The difficulty with this site is that it asks for two kinds of chemistry at once. The target is an antibiotic biosynthesis monooxygenase from Microbacterium, and the sequence used here may be only one domain of it. The surface in question is largely a helical stretch with acidic side chains near one end, an arginine near the other, and leucines and alanines between them, bordered by a loop that carries a phenylalanine and a proline. A binder has to cover the greasy middle without leaving the charged ends unanswered. No measured affinities stand behind what follows: the structures and the binding outcomes alike are computed predictions.

The target chain reads: MIVRVSEAHTIAGVEDEFVTLLLALVASFPTRYRGLLHHAVLVDQTNPRRVQYVSTWADEHALSEYAGPNWRSQPVTFPDEENFLVAPLALHHYSSVPIDTGT

The binder is a 77-residue minibinder, and its starting sequence is: NSSSSEEEEEEKKEILENFKEDLEEAKEETKEEVKGLDEEEFEYLFYFLLGKLFLRKFKGYDKKVVKEAFQEFLQSL

In silico complex, binder last:
Amino acid sequence: MIVRVSEAHTIAGVEDEFVTLLLALVASFPTRYRGLLHHAVLVDQTNPRRVQYVSTWADEHALSEYAGPNWRSQPVTFPDEENFLVAPLALHHYSSVPIDTGT
Amino acid sequence: NSSSSEEEEEEKKEILENFKEDLEEAKEETKEEVKGLDEEEFEYLFYFLLGKLFLRKFKGYDKKVVKEAFQEFLQSL
Repeated sequence: MIVRVSEAHTIAGVEDEFVTLLLALVASFPTRYRGLLHHAVLVDQTNPRRVQYVSTWADEHALSEYAGPNWRSQPVTFPDEENFLVAPLALHHYSSVPIDTGT
Repeated sequence: NSSSSEEEEEEKKEILENFKEDLEEAKEETKEEVKGLDEEEFEYLFYFLLGKLFLRKFKGYDKKVVKEAFQEFLQSL
């Protein structure tokens, strides 16, 4: 399992519009991408301009089908998304380390 | 503040009721554009166009309320 974090920093005053379009973009992903296990849109509780799309994928093949062969460095965005942002999306990937509670 | 919360709930209801009428119109316009698309491509494009339509149709409302109404609409599908 691979967790992908796409972090956005919006221009002031467009936070709600950005989140609306982000929700619209990702709404069909569970139906379209079989390897998508979980996703969420996160808004920083003290800074509403900091928004993350966090998604969990079965494996690298699933990410390649979603974002193409350069998925490690290739964001998936809605049209003109950069016009909402003060900087390019920050993109990071994490291997999940299971937490065993069998103590 | 409960009075602010009641106003937001009334605005969300108004948005959702108003949107039903425009949804029929948007479906008709989208059918003309999707003649060359398969069903999977249509569904993807449809959700995104709904988001854009929501923002345009309700531009006179508080943007936070529009966002929350859109989230509720998506959950109702």

On the target, the acidic end is Asp16 and Glu17, the greasy middle runs through Leu21, Leu23, Ala24, Leu25 and Ala27, and Arg32 lies at the far end, with Phe78 and Pro79 in the neighboring loop. On the binder, the residues that matter below sit on its second helix (roughly 40 to 55) and its third (roughly 63 to 74). The starting design has no reliable predicted pose, so at the outset there are no trustworthy contacts to reason from.

The first design carries two mutations, Glu43 to His on the binder's second helix and Phe70 to Met on its third. Neither original residue has a dependable contact to describe. With both in place, binding to the target is predicted to be weaker than for the incumbent, which remains the starting design. The new His43 and Met70 have no trustworthy placement either, so the contacts do not explain the drop, and the two mutations cannot be told apart.

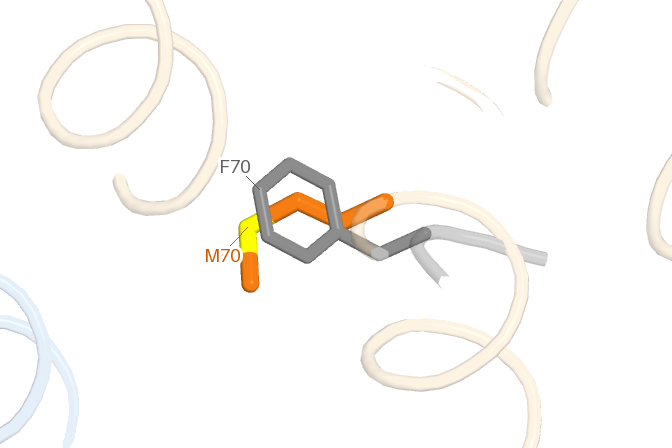
Close-up of Phe70 to Met, with the old side chain in gray, the new one in orange and the old binder laid onto the new pose; no target residue (these are blue throughout) is close enough to be drawn. Here and below, any dashes link polar atoms that lie close in one sampled model; the description keeps to bonds found in a majority of the models.

The next design changes Phe48 to Ile, in the middle of the second helix. Phe48 again has no reliable contact in the incumbent. Once the mutation is made, the predicted interaction with the target is strengthened, and this design becomes the incumbent. Ile48 now lies against the target's Leu25. A plausible reason is that a compact, nonpolar side chain suits this greasy spot.

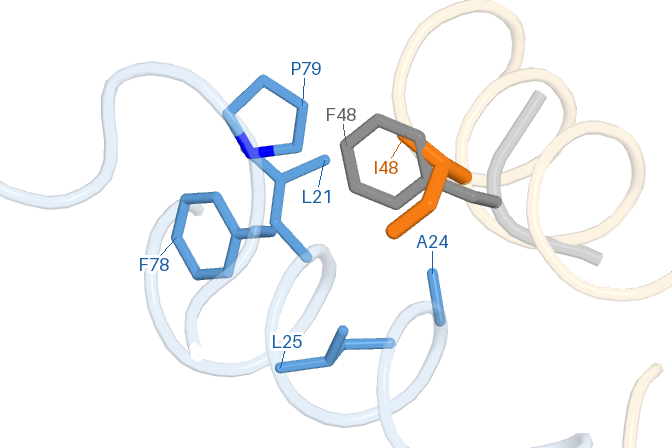
Close-up of Phe48 to Ile, with the target's Leu21, Ala24, Leu25, Phe78 and Pro79.

Attention returns to position 43, this time with Glu43 to Lys. In the incumbent, Glu43 only grazes the target's Ser28. Relative to the incumbent, the mutation makes the predicted interaction neither stronger nor weaker, so the incumbent stays. Lys43 touches Ser28 and Thr31 just as lightly, while the binder's neighboring Tyr44 gains a contact with the target's Arg32. Both target residues at this spot are polar and uncharged, which may be why either sign of charge is tolerated.

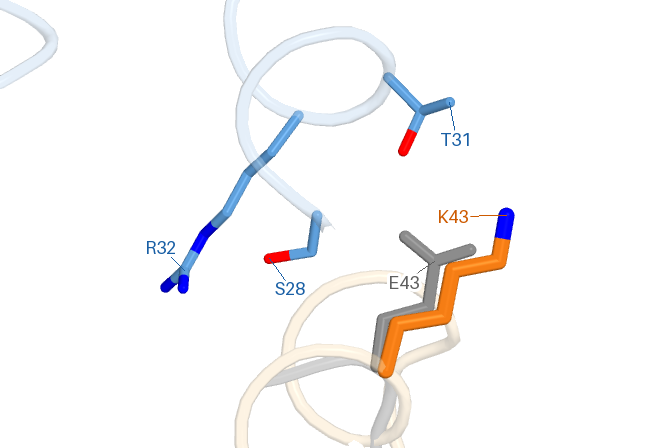
Close-up of Glu43 to Lys, with the target's Ser28, Thr31 and Arg32.

Consider next a pair, Tyr44 to Phe on the second helix and Leu74 to Met near the end of the third. Tyr44 packs against the target's Leu25, and Leu74 rests on Leu23 and Ala27. Relative to the incumbent, the predicted affinity of this binder is greatly lowered, and the incumbent is kept. Neither new side chain has a dependable position. Tyr44 to Phe removes a hydroxyl and Leu74 to Met alters the shape of a greasy contact; either could matter, and this design does not say which.

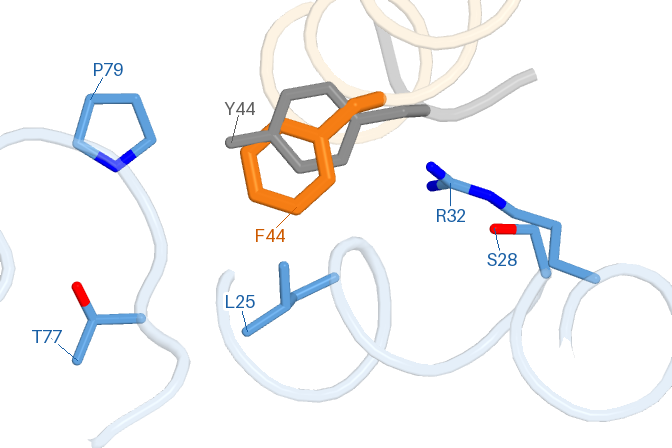
Close-up of Tyr44 to Phe, with the target's Leu25, Ser28, Arg32, Thr77 and Pro79.

Tyr44 to Phe comes back with a different partner, Ile48 to Thr. Both original residues pack on the target's Leu25. Should this pair be adopted, the prediction is that the target will be held far more weakly, so the incumbent stands. The contacts with Leu25 can no longer be placed with any confidence. Threonine is more polar than isoleucine and so probably less at home beside a leucine, but the share owed to each mutation remains open.

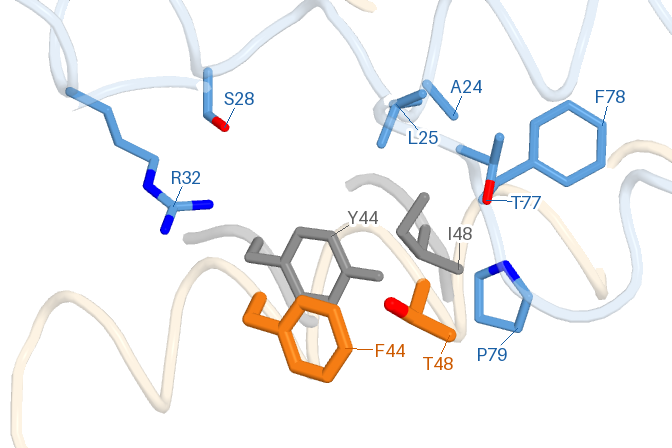
Close-up of Tyr44 to Phe and Ile48 to Thr, the variant laid onto the earlier design's pose, with the target's Ala24, Leu25, Ser28, Arg32, Thr77, Phe78 and Pro79.

The following design combines Lys52 to Met, toward the end of the second helix, with Phe70 to Lys on the third. Lys52 makes only light contact with the target's Leu21 and Pro79, whereas Phe70 is well packed against Thr20, Leu23 and Ala24. In the event of these two mutations, predicted affinity for the target falls steeply, and the incumbent holds. No reliable contact survives at either position. Putting a charged lysine where an aromatic ring meets Leu23 and Ala24 is a likely contributor, though the paired change at 52 prevents a firm assignment.

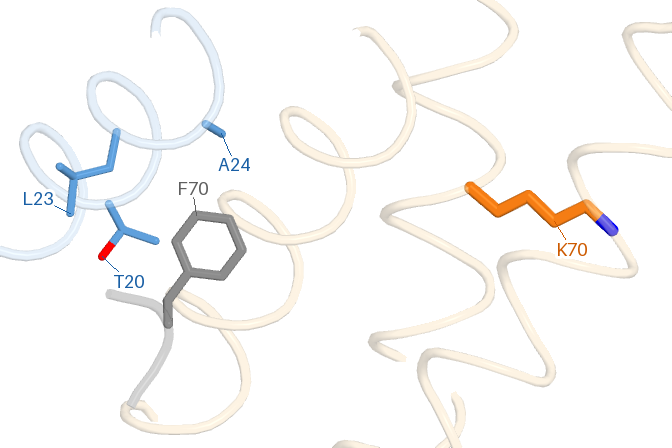
Close-up of Phe70 to Lys, the variant laid onto the earlier design's pose, with the target's Thr20, Leu23 and Ala24.

Two more mutations arrive together: Glu40 to Leu at the start of the second helix and Lys64 to Arg at the start of the third. Glu40 brushes the target's Arg32, and the backbone of Lys64 hydrogen-bonds to Asp16. With both in place, binding is predicted to be stronger than for the incumbent, and this design takes over. Leu40 still brushes Arg32, and the backbone of Arg64 keeps its bond to Asp16. What is new is a salt bridge from the binder's Lys63 to the target's Glu17. That added charge pairing may account for part of the gain, but which mutation brings it about is unclear.

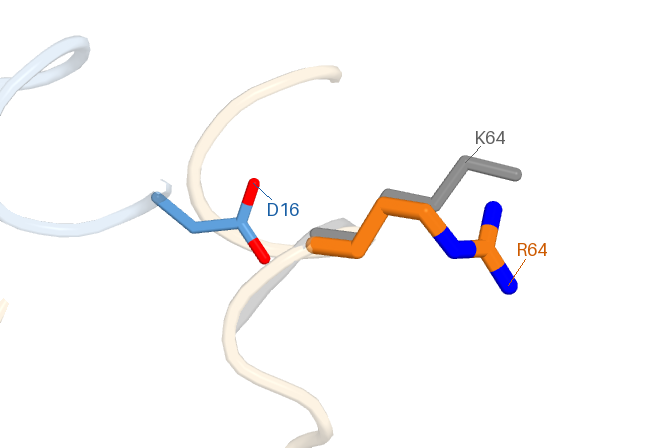
Close-up of Lys64 to Arg, with the target's Asp16.

Now Tyr44 to Phe is joined by Lys67 to Leu on the third helix. Tyr44 packs on the target's Leu25 and Arg32; Lys67 lies along Asp16 and Val19 and forms a salt bridge with Asp16. Once the two are made, the predicted interaction with the target is severely undermined, and the incumbent is unchanged. Neither Phe44 nor Leu67 settles into a trustworthy contact. Leucine cannot pair with an acid, so losing the charge opposite Asp16 is a reasonable suspect, with the part played by position 44 still unresolved.

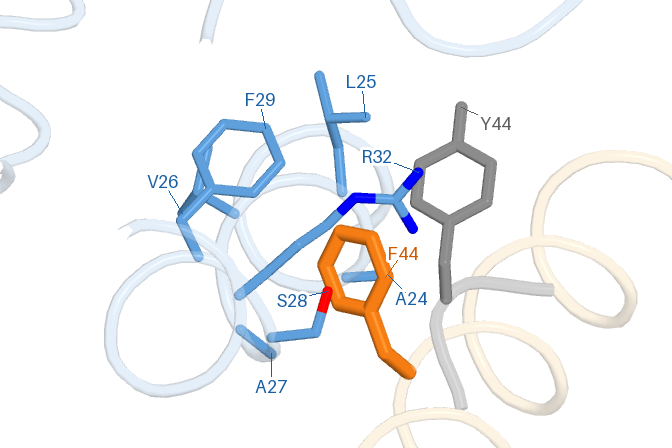
Close-up of Tyr44 to Phe, the variant laid onto the earlier design's pose, with the target's Ala24, Leu25, Val26, Ala27, Ser28, Phe29 and Arg32.

Another pair on the third helix follows, Lys63 to Ala and Leu74 to Phe. Lys63 packs on the target's Glu17 and forms a salt bridge with it, while Leu74 sits on Leu23 and Ala27. Relative to the incumbent, these mutations make the predicted interaction much weaker, and the incumbent remains. Contacts at both positions become uncertain. Alanine gives up the charge facing Glu17, and phenylalanine is bulkier than the leucine it replaces; both may hurt, but they are not separated here.

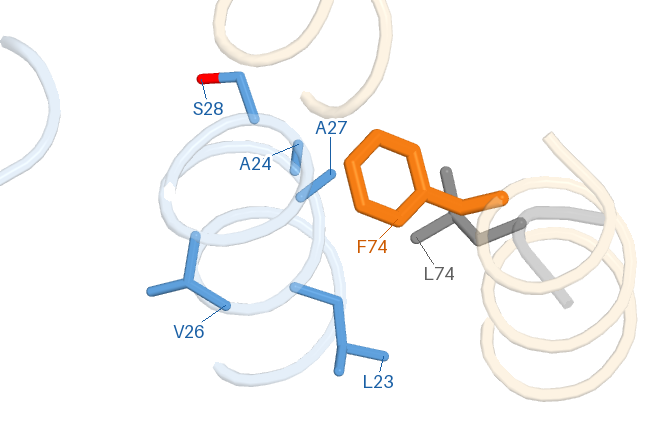
Close-up of Leu74 to Phe, the variant laid onto the earlier design's pose, with the target's Leu23, Ala24, Val26, Ala27 and Ser28.

Consider Lys52 to Phe, made alone. As before, Lys52 only skims the target's Leu21 and Pro79. Relative to the incumbent, the predicted affinity of this binder is greatly raised, and it becomes the new incumbent. Phe52 packs properly on both Leu21 and Pro79, and the backbone of Leu40 gains a hydrogen bond to Arg32. The probable reason is that a large, nonpolar aromatic ring suits a leucine and a proline better than a charged lysine does.

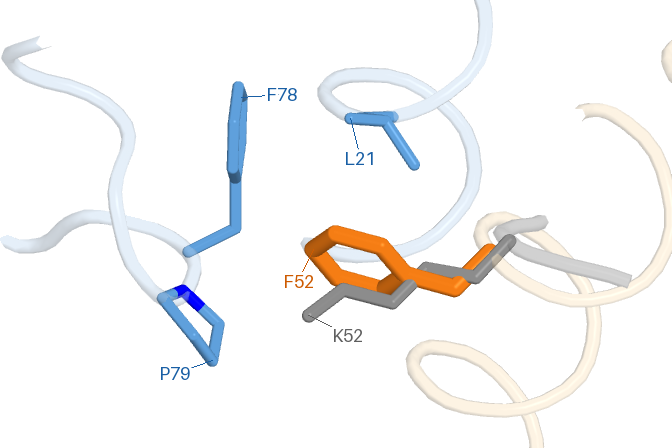
Close-up of Lys52 to Phe, with the target's Leu21, Phe78 and Pro79.

Position 43 is tested again, with Glu43 to Leu as the only change. In the present incumbent Glu43 packs on the target's Ser28. Should this mutation be adopted, the target is predicted to be held far more weakly, so the incumbent stays. Leu43 has no dependable contact. Lysine was tolerated here earlier and leucine is not, which suggests that a polar side chain is wanted beside Ser28 and Thr31.

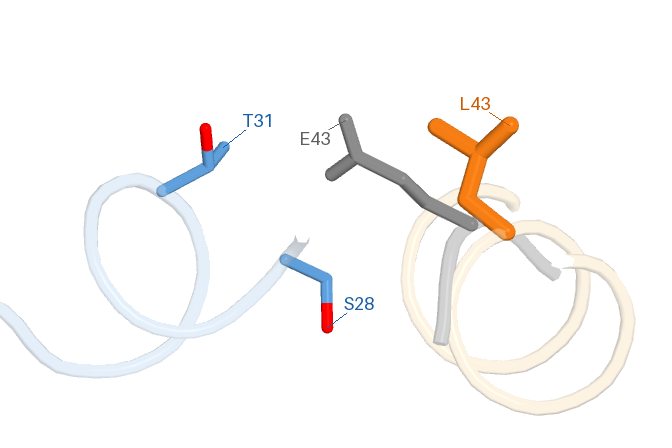
Close-up of Glu43 to Leu, the variant laid onto the earlier design's pose, with the target's Ser28 and Thr31.

The next design alters both lysines that face the acidic end, Lys63 to Ser and Lys67 to Leu. Lys63 pairs with the target's Glu17, and Lys67 pairs with Asp16 while also packing on Val19. In the event of this double mutation, affinity for the target is predicted to drop sharply, and the incumbent is retained. Neither salt bridge can be counted on any longer. Two positive charges opposite two acids are gone, which is a likely cause, though the pair does not show how the loss divides.

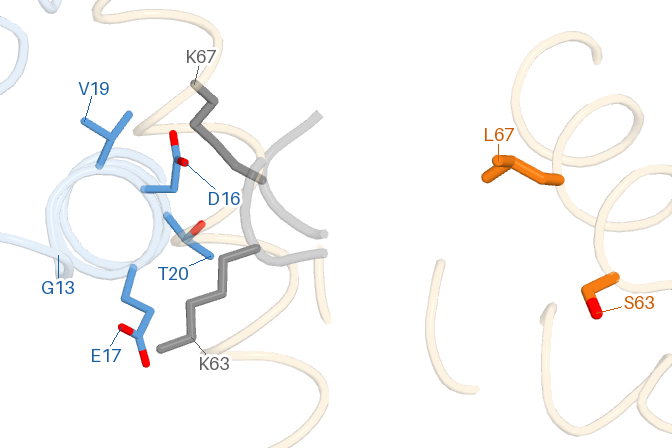
Close-up of Lys67 to Leu and Lys63 to Ser, the variant laid onto the earlier design's pose, with the target's Gly13, Asp16, Glu17, Val19 and Thr20.

Lys67 to Leu is then made by itself, giving up the same packing on Asp16 and Val19 and the same salt bridge with Asp16. With this single mutation in place, binding is predicted to be far weaker than for the incumbent, which stays. Leu67 has no reliable contact. Because nothing else has changed, this loss does belong to position 67, and the missing charge opposite Asp16 is the simplest explanation.

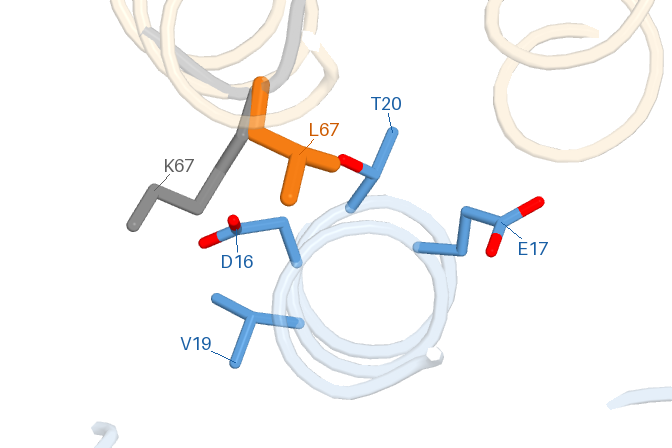
Close-up of Lys67 to Leu, the variant laid onto the earlier design's pose, with the target's Asp16, Glu17, Val19 and Thr20.

Glu72 to Lys, also on the third helix, reverses a charge at a residue with no lasting contact with the target. Once it is made, the predicted interaction is preserved much as in the incumbent, which is kept. Lys72 has no lasting contact either, consistent with a position that lies outside the interface.

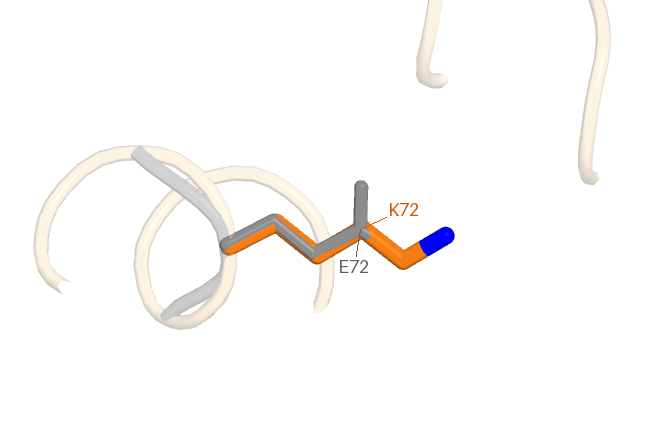
Close-up of Glu72 to Lys; no target residue is close enough to be drawn.

Next come Ile48 to Thr and Phe70 to Leu together. Ile48 packs on the target's Leu25 and Pro79, and Phe70 on Thr20, Leu23 and Ala24. Relative to the incumbent, the pair makes the predicted interaction much weaker, and the incumbent survives. Neither replacement can be placed with confidence. Threonine is more polar than isoleucine, and leucine lacks the aromatic ring of phenylalanine; either loss could contribute.

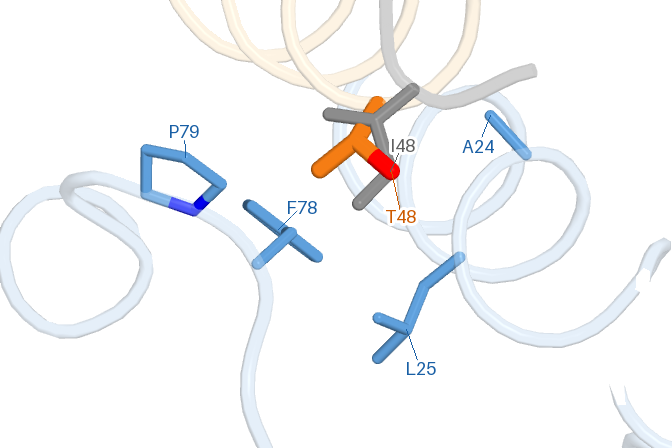
Close-up of Ile48 to Thr, the variant laid onto the earlier design's pose, with the target's Ala24, Leu25, Phe78 and Pro79.

Consider Leu45 to Tyr, on the second helix. Leu45 has no lasting contact with the target. Relative to the incumbent, the predicted affinity of this binder is raised, and it becomes the incumbent. Yet Tyr45 makes no lasting contact either, so the interface does not explain the gain. An effect within the binder itself is possible, but nothing here demonstrates it.

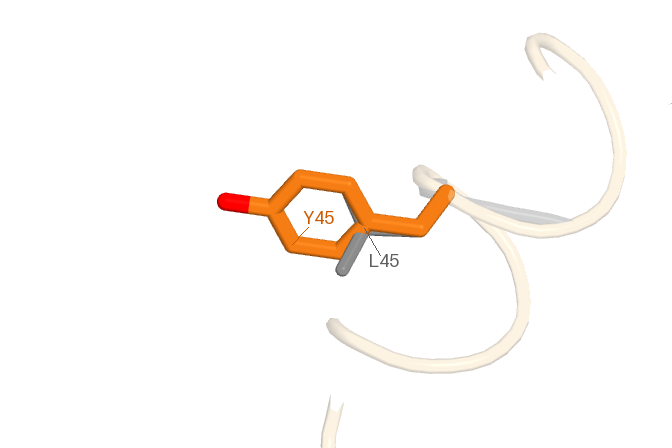
Close-up of Leu45 to Tyr; no target residue is close enough to be drawn.

Leu74 to Tyr is made alone, replacing a leucine that packs on the target's Leu23 and Ala27. Should it be adopted, the target is predicted to be held far more weakly, and the incumbent stands. Tyr74 finds no dependable contact. A larger side chain with a polar hydroxyl probably fits poorly against this small greasy patch.

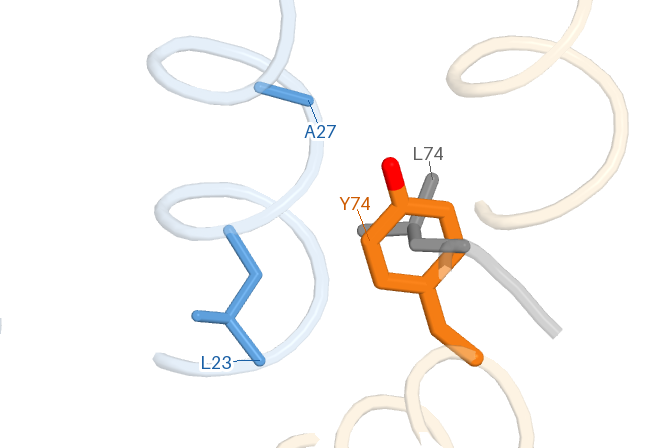
Close-up of Leu74 to Tyr, the variant laid onto the earlier design's pose, with the target's Leu23 and Ala27.

The best design overall is therefore the one that carries Phe48 to Ile, Glu40 to Leu, Lys64 to Arg, Lys52 to Phe and Leu45 to Tyr. It is predicted to bind far better than the starting design, and its modelled interface is a confident one. Its sequence is: NSSSSEEEEEEKKEILENFKEDLEEAKEETKEEVKGLDELEFEYYFYILLGFLFLRKFKGYDKRVVKEAFQEFLQSL

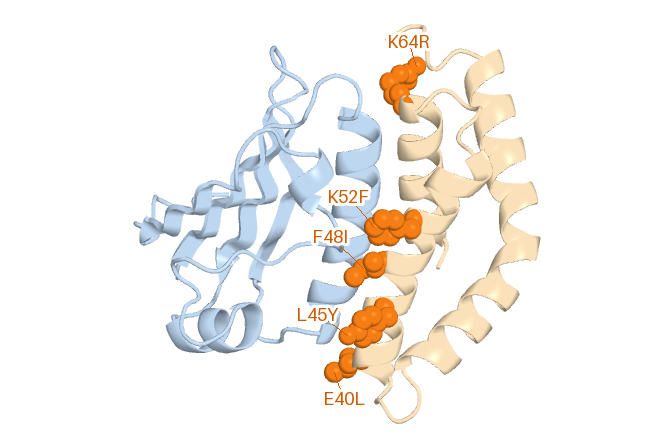
The whole final complex, with the target in pale blue, the binder in pale orange and the side chains that differ from the start as orange spheres.

What the predictions favor is a binder that treats this site as a greasy strip with charged ends. Along the middle, they favor nonpolar side chains: Ile48 against Leu25 and Pro79, Phe52 against Leu21 and Pro79, Phe70 against Thr20, Leu23 and Ala24, and Leu74 against Leu23 and Ala27. The evidence is cleanest for phenylalanine at 52 and for avoiding tyrosine at 74. Methionine, lysine and leucine at 70, and threonine at 48, appear only in losing pairs, so keeping Phe70 and Ile48 is prudent rather than proven.

At the acidic end, the predictions favor a positive charge. Lys67 opposite Asp16 should not become leucine, and Lys63 near Glu17 is best kept, although its replacements were never tested alone. Near Ser28 and Thr31, position 43 should stay polar: glutamate and lysine serve about equally, while leucine is costly. Tyr44, which spans Leu25, Phe29 and Arg32 in the final model, is also worth keeping, with the caution that its change to phenylalanine was always accompanied by another mutation. Position 72 looks free to vary, and the benefit of Tyr45 is a reminder that a residue can matter in the predictions without touching the target.